# Reshaping a nanobody interface against a halobacterial DUF7344 protein

The target is a DUF7344 domain-containing protein from Halobacteria, and the chain shown may be a single domain of it. The binder is a nanobody (VHH), numbered sequentially along its chain rather than by an antibody scheme. All structures and binding outcomes here are computed predictions, not assay results.

Target sequence: MTQQQLYPREIDDLLNLIANHRRRSVLSYFRDSTADVTSVSTLANEISDQCPGDAERVARQLHHSALPRLADAGVVDYDARSNVVQYRGHTELEILLDGIADL

Starting nanobody: QVQLVESGGGSVQAGGSLRLSCAASGNISSIYVVGWFRQAPGKEREGVAALDLKRGKAYYADSVKGRFTVSLDNAKNTVYLQMNSLKPEDTALYYCAAAVYPLGGRRFRPDVYNYWGQGTQVTVSA

The starting design meets the target through two loops. In CDR2, Arg55 and Lys57 form salt bridges with target Asp32, while Tyr59 rests against Asp32 and Thr34. In CDR3, Tyr101 and Pro102 lie along a target helix bearing Thr91, Glu94 and Ile95, and Gly105 and Arg107 hydrogen-bond to the target's backbone. Arg106 pairs with target Glu94, Phe108 touches Thr34, and Arg109 pairs with Asp36. Each round changes the best design so far, called the parent, and is judged against it.

Round 1. Two CDR3 residues change: Leu103 to Arg and Gly105 to Asp. Leu103 only grazes target Tyr87 and Glu94, while Gly105 makes a backbone-to-backbone hydrogen bond with target Phe30. Predicted binding after these changes is reduced, and the parent stays. The variant has no reliable placement on the target. An aspartate so close to the target's backbone may be hard to accommodate, but either change could be responsible.

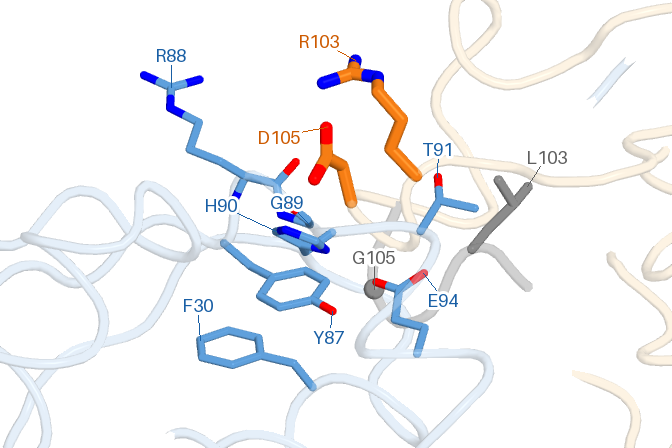
Gly105 to Asp and Leu103 to Arg, overlaid on the parent's pose near target Phe30, Tyr87 and Glu94, with old side chains gray, new ones orange and target residues blue. These views use one predicted model apiece and draw its polar contacts as dashes; a bond that most other predictions lack is treated as absent in the text.

Round 2. Tyr32 changes to Arg in CDR1, with Leu103 to Gly and Phe108 to Leu in CDR3. Tyr32 has no consistent target contact, Leu103 is marginal, and Phe108 lies against target Thr34. The computed verdict is a loss, so the parent is kept. No dependable pose emerges. Removing bulk from two CDR3 positions may loosen the loop, although the three changes cannot be separated.

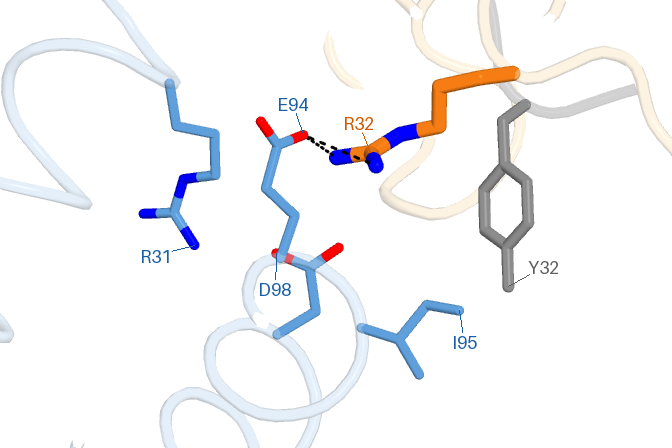
Tyr32 to Arg, with target Arg31, Glu94, Ile95 and Asp98.

Round 3. Arg55 changes to Pro in CDR2, and Gly104 to His in CDR3. Arg55 bridges to target Asp32 but also presses against the like-charged Arg31. Gly104 brushes target Phe30, Arg31, Ser33 and Glu94. The predicted effect is that binding gets much stronger, and this variant becomes the parent. Pro55 makes no lasting contact, whereas His104 nestles among target Arg31, Tyr87, Glu94 and Leu97 and hydrogen-bonds to Asp98. The ring seems to fill a pocket between two helices that glycine leaves empty, though this round alone cannot divide the credit.

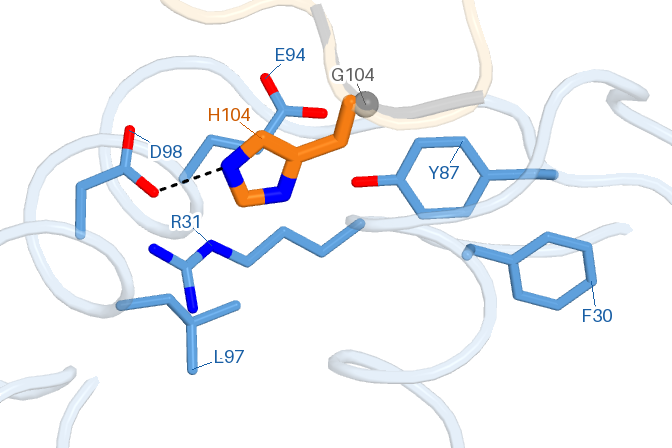
Gly104 to His, with target Phe30, Arg31, Tyr87, Glu94, Leu97 and Asp98.

Round 4. Tyr59 changes to Pro, and Arg106 to Val. Tyr59 covers target Asp32 and Thr34. Arg106 runs along target Tyr87, Arg88 and Gly89 and forms a salt bridge with Glu94. Compared with the parent, the pair is predicted to reduce affinity sharply, and it is dropped. The variant cannot be placed with confidence. Valine cannot supply the salt bridge, and proline may distort the backbone near CDR2, so either could be costly.

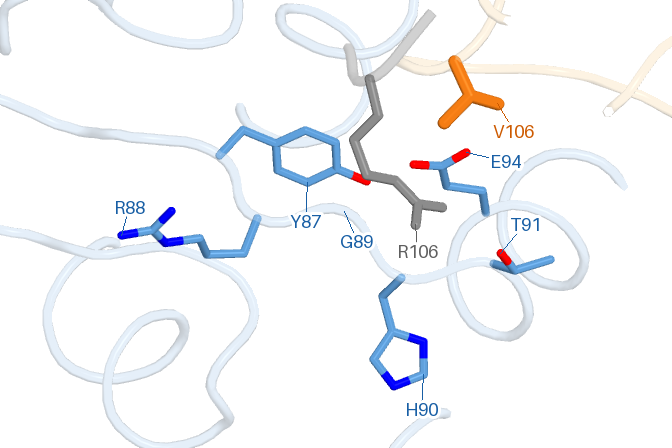
Arg106 to Val, with target Tyr87, Arg88, Gly89 and Glu94.

Round 5. Pro102 changes to Arg, and Tyr115 to Ile, both in CDR3. Pro102 sits against target Glu94 and Ile95, while Tyr115 has no regular contact. With these in place, the binder is predicted to underperform the parent by a wide margin, and the parent stands. The pose becomes uncertain. Pro102 is the more obvious suspect because it touches the target, but Tyr115 might support the loop from within the nanobody.

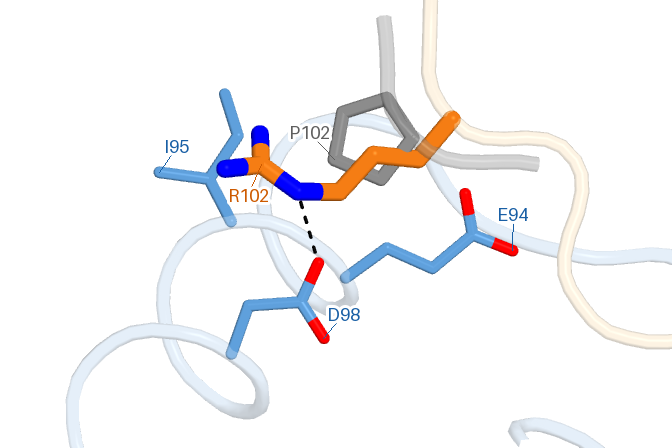
Pro102 to Arg, with target Glu94, Ile95 and Asp98.

Round 6. Pro102 alone changes to Asn, replacing the ring that rests on target Glu94 and Ile95. Modelled binding is greatly reduced, and the change is discarded. Again no convincing pose is found, and here the loss belongs to one position. Proline probably both restrains the CDR3 backbone and offers Ile95 a compact nonpolar surface, and asparagine does neither.

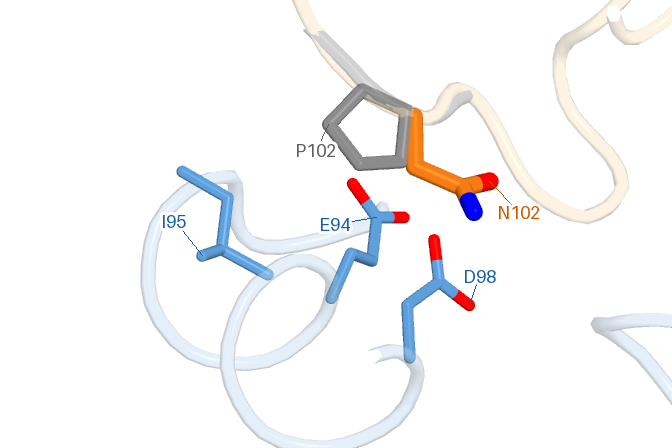
Pro102 to Asn, overlaid on the parent's pose beside target Glu94, Ile95 and Asp98.

Round 7. Ser30 changes to Asp in CDR1, and Pro102 to Ser. Ser30 has no persistent contact, while Pro102 meets target Glu94 and Ile95. The predicted verdict is a heavy loss, leaving the parent in place. The variant finds no well-defined position. Asp30 may contribute, but the result fits the idea that a small side chain cannot stand in for proline's rigid ring.

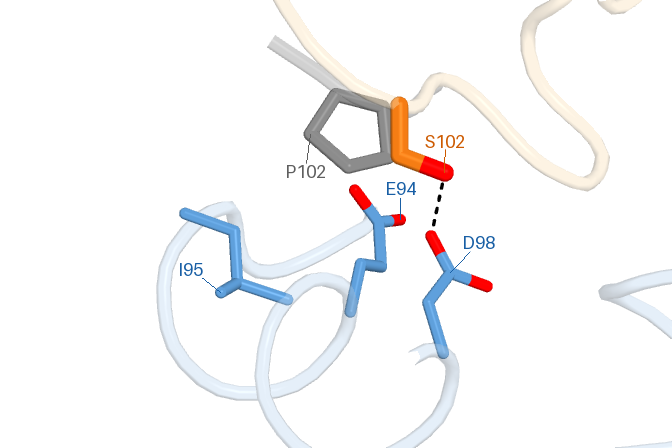
Pro102 to Ser, with target Glu94, Ile95 and Asp98.

Round 8. His104 changes to Lys. The histidine contacts target Arg31, Tyr87, Glu94 and Leu97 and hydrogen-bonds to Asp98. The expected effect is that binding gets far weaker, so histidine stays. No trustworthy pose remains. Although the acidic Glu94 and Asp98 might seem to invite lysine, the pocket apparently prefers a flat ring to a flexible chain that could bring a positive charge near Arg31.

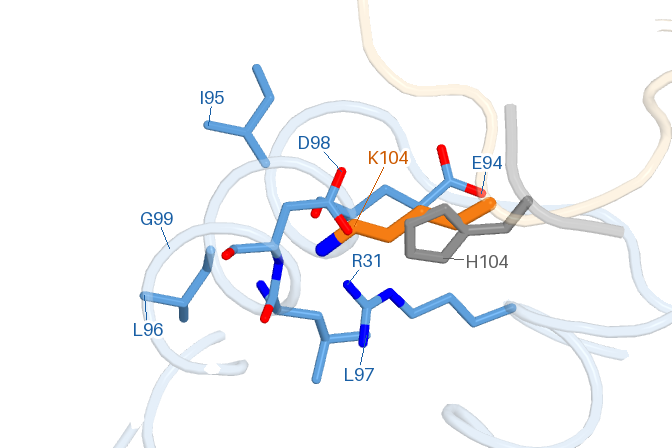
His104 to Lys, overlaid on the parent's pose near target Arg31, Glu94, Leu97 and Asp98.

Round 9. Tyr59 changes to Leu, and Gly105 to Leu. Tyr59 lies over target Asp32 and Thr34, and Gly105 bonds to the backbone of Phe30. Relative to the parent, these changes are predicted to lower affinity greatly, and neither is kept. The binder's placement is unresolved. Leucine may be too bulky where the two backbones approach at position 105, and the loss of the Tyr59 ring may also matter.

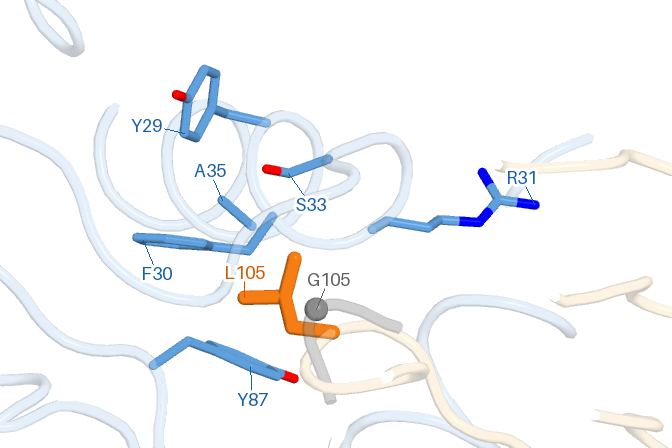
Gly105 to Leu, overlaid on the parent's pose near target Phe30, Arg31, Ser33 and Tyr87.

Round 10. Tyr59 changes to His, and Tyr101 to Lys. The first tyrosine contacts target Asp32 and Thr34, and the second contacts Thr91. With both replaced, the binder is predicted to fall far behind the parent, which is retained. No firm pose results. Three different replacements of Tyr59 have now accompanied large losses, which suggests that it matters, but each came with a second change.

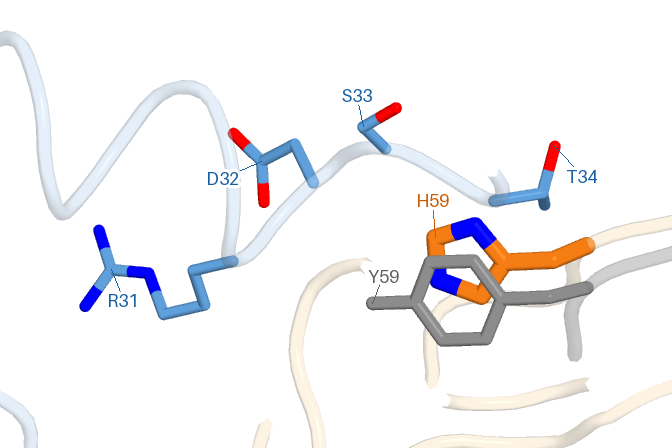
Tyr59 to His, with target Arg31, Asp32, Ser33 and Thr34.

Round 11. Pro55, which has no stable contact with the target, changes back to Arg. Predicted binding improves, and the variant becomes the parent. Arg55 regains its salt bridge with target Asp32 and its contact with Arg31, a benefit that seems to outweigh the repulsion between the two arginines. Elsewhere, binder Tyr59 gains a hydrogen bond to Asp32, Asp52 comes near the like-charged target Asp98, and Arg107 loses its bond to the backbone of Ser33. This design differs from the start only by His104, so the gain in round 3 can be assigned to the histidine.

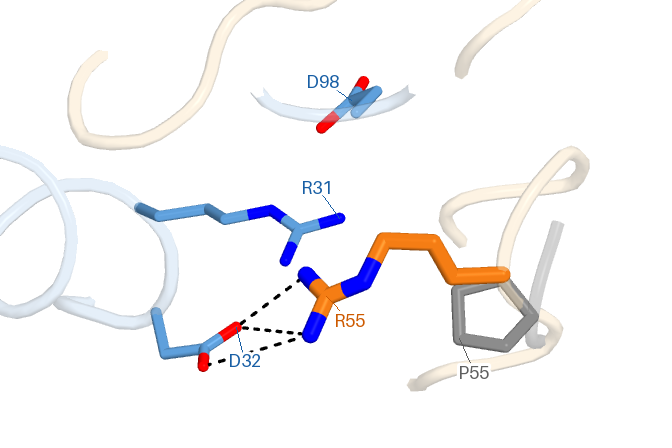
Pro55 to Arg, with target Arg31, Asp32 and Asp98.

Round 12. Three CDR3 residues change: Tyr101 to Arg, His104 to Trp and Gly105 to Ser. In this parent, Tyr101 touches target Met1 and Thr91 and bonds to the backbone of Thr2. His104 occupies the pocket, and Gly105 bonds to Phe30. The computed verdict is a gain, and all three are carried forward. Trp104 keeps the histidine's contacts, including the hydrogen bond to Asp98, and also reaches target Leu27 and Phe30. Ser105 preserves the backbone bond while touching Phe30, Ser33 and Asp36, and Arg101 hydrogen-bonds to Thr91. Binder Lys54 and Arg55 now contact Asp98, while Arg106 leaves Gly89. A better-filled pocket is a plausible explanation, but none of the three changes is tested alone.

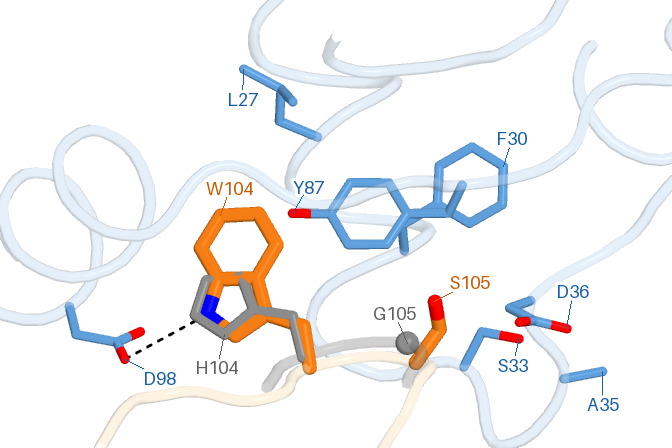
His104 to Trp and Gly105 to Ser, with target Leu27, Phe30, Ser33, Asp36, Tyr87 and Asp98.

Round 13. Lys54, a CDR2 residue touching target Asp98, changes to Arg. The predicted effect is that binding gets neither appreciably stronger nor weaker, and the parent keeps its lysine. Arg54 makes no sustained contact, which suggests that this touch on Asp98 contributes little.

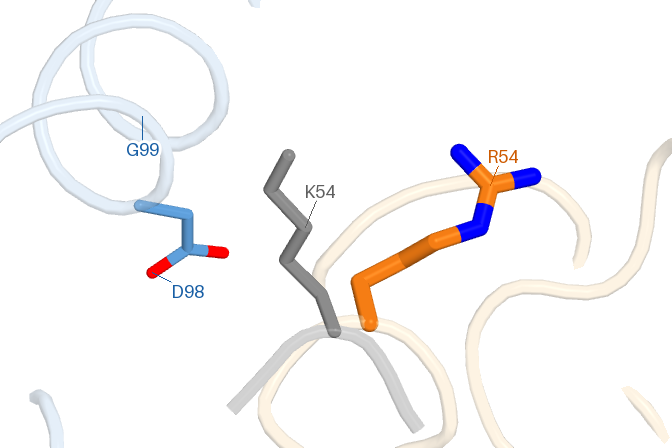
Lys54 to Arg, with target Asp98 and Gly99.

Round 14. Arg106 changes to Glu. The arginine lies against target Tyr87 and forms a salt bridge with Glu94. Compared with the parent, the change is predicted to reduce affinity severely, and it is rejected. Glu106 now sits near the like-charged Glu94, and binder Lys54 and Arg55 lose contact with Asp98. Arg101 picks up a salt bridge with Glu94, and Arg107 regains its bond to Ser33, but these do not compensate. Turning an attraction into a repulsion is the likely cause.

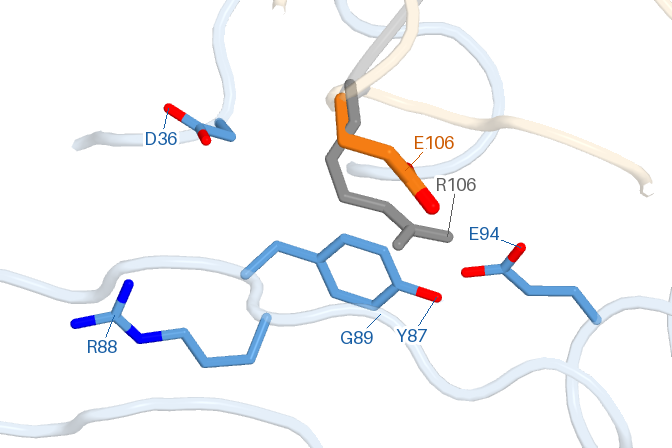
Arg106 to Glu, with target Asp36, Tyr87, Arg88, Gly89 and Glu94.

Round 15. Arg101 changes to Ile, and Pro102 to Val. Arg101 hydrogen-bonds to target Thr91, and Pro102 contacts Glu94 and Ile95. With this pair, the binder is predicted to do far worse than the parent, which remains. Ile101 has no consistent contact, and Val102 touches Glu94 but not Ile95. Binder Lys54 also slips off Asp98, and Arg106 off Tyr87. Nonpolar character alone may not replace proline's shape, although the lost bond to Thr91 could share the blame.

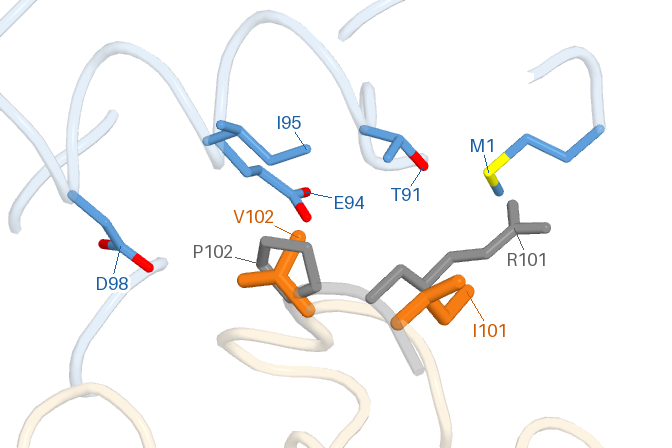
Pro102 to Val and Arg101 to Ile, with target Thr91, Glu94, Ile95 and Asp98.

Round 16. Tyr32 changes to Arg, and Lys54 to Tyr. Tyr32 now skims target Ile95, and Lys54 touches Asp98. Modelled binding is essentially unchanged, so the parent is kept. Arg32 forms a salt bridge with Asp98, and Tyr54 maintains contact with the same residue. The contacts do not explain why the added bridge brings no clear benefit.

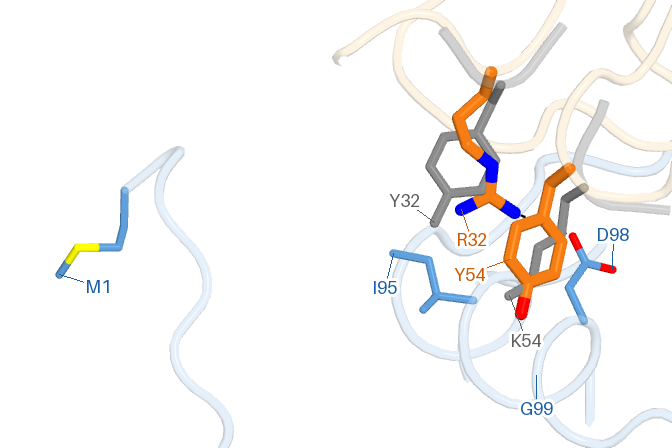
Lys54 to Tyr and Tyr32 to Arg, with target Met1, Ile95, Asp98 and Gly99.

Round 17. Arg101 changes to Tyr, Phe108 to Gly and Arg109 to Thr. In the parent, these residues respectively hydrogen-bond to target Thr91, lie against Thr34 and form a salt bridge with Asp36. The predicted verdict is a loss, and the parent holds. Tyr101 still touches Thr91, but Gly108 loses its contact and Thr109 scarcely reaches Asp36. Binder Ser105 gains a hydrogen bond to Asp36 and Arg107 one to the Ser33 backbone, while Lys54 and Arg55 leave Asp98 and Arg106 leaves Tyr87. A weaker hold on the target loop carrying Thr34 and Asp36 may explain the result, though no single change is isolated.

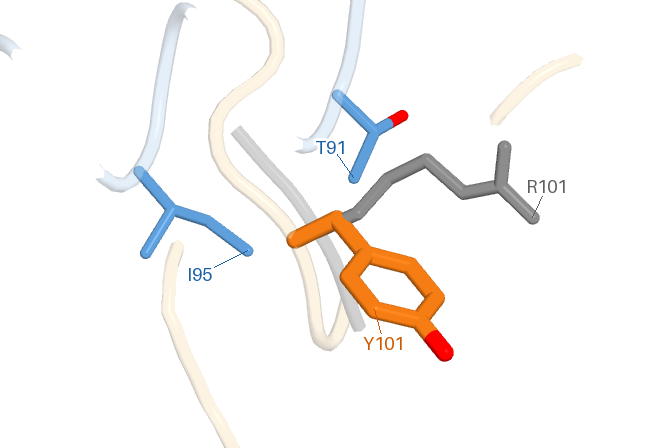
Arg101 to Tyr, with target Thr91 and Ile95.

The best design overall is the one from round 12, which differs from the start by Tyr101 to Arg, Gly104 to Trp and Gly105 to Ser. It is predicted to bind far better than the starting nanobody, and its interface is modelled with confidence.

Final nanobody: QVQLVESGGGSVQAGGSLRLSCAASGNISSIYVVGWFRQAPGKEREGVAALDLKRGKAYYADSVKGRFTVSLDNAKNTVYLQMNSLKPEDTALYYCAAAVRPLWSRRFRPDVYNYWGQGTQVTVSA

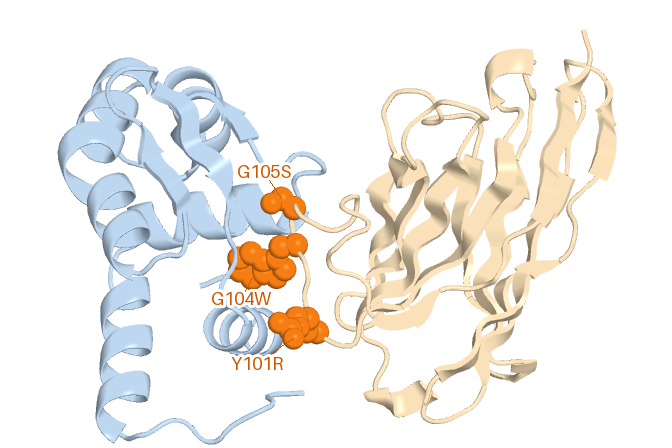
The whole final complex, with the target pale blue, the binder pale orange and the side chains that differ from the start as orange spheres.

Against this target, the predictions favor an aromatic ring with a hydrogen-bonding nitrogen at binder position 104, filling the pocket formed by target Leu27, Phe30, Arg31, Tyr87, Glu94 and Leu97 and bonding to Asp98. Histidine serves, and tryptophan reaches further in the best design. Around this anchor, they favor proline at 102 against target Glu94 and Ile95, and a small residue, glycine or serine, at 105 beside the backbone of Phe30.

They also favor positive side chains facing the target's acids, most clearly Arg106 at Glu94 and Arg55 at Asp32. Lys57 at Asp32, Arg109 at Asp36, and the rings of Tyr59 and Phe108 near Thr34 complete the modelled interface, though none is tested singly. Position 101 accepts tyrosine or arginine, and positions 32 and 54 appear tolerant in the best design. The changes to avoid, on these predictions, are replacing Pro102, putting lysine at 104 or an acid at 106, and probably crowding position 105.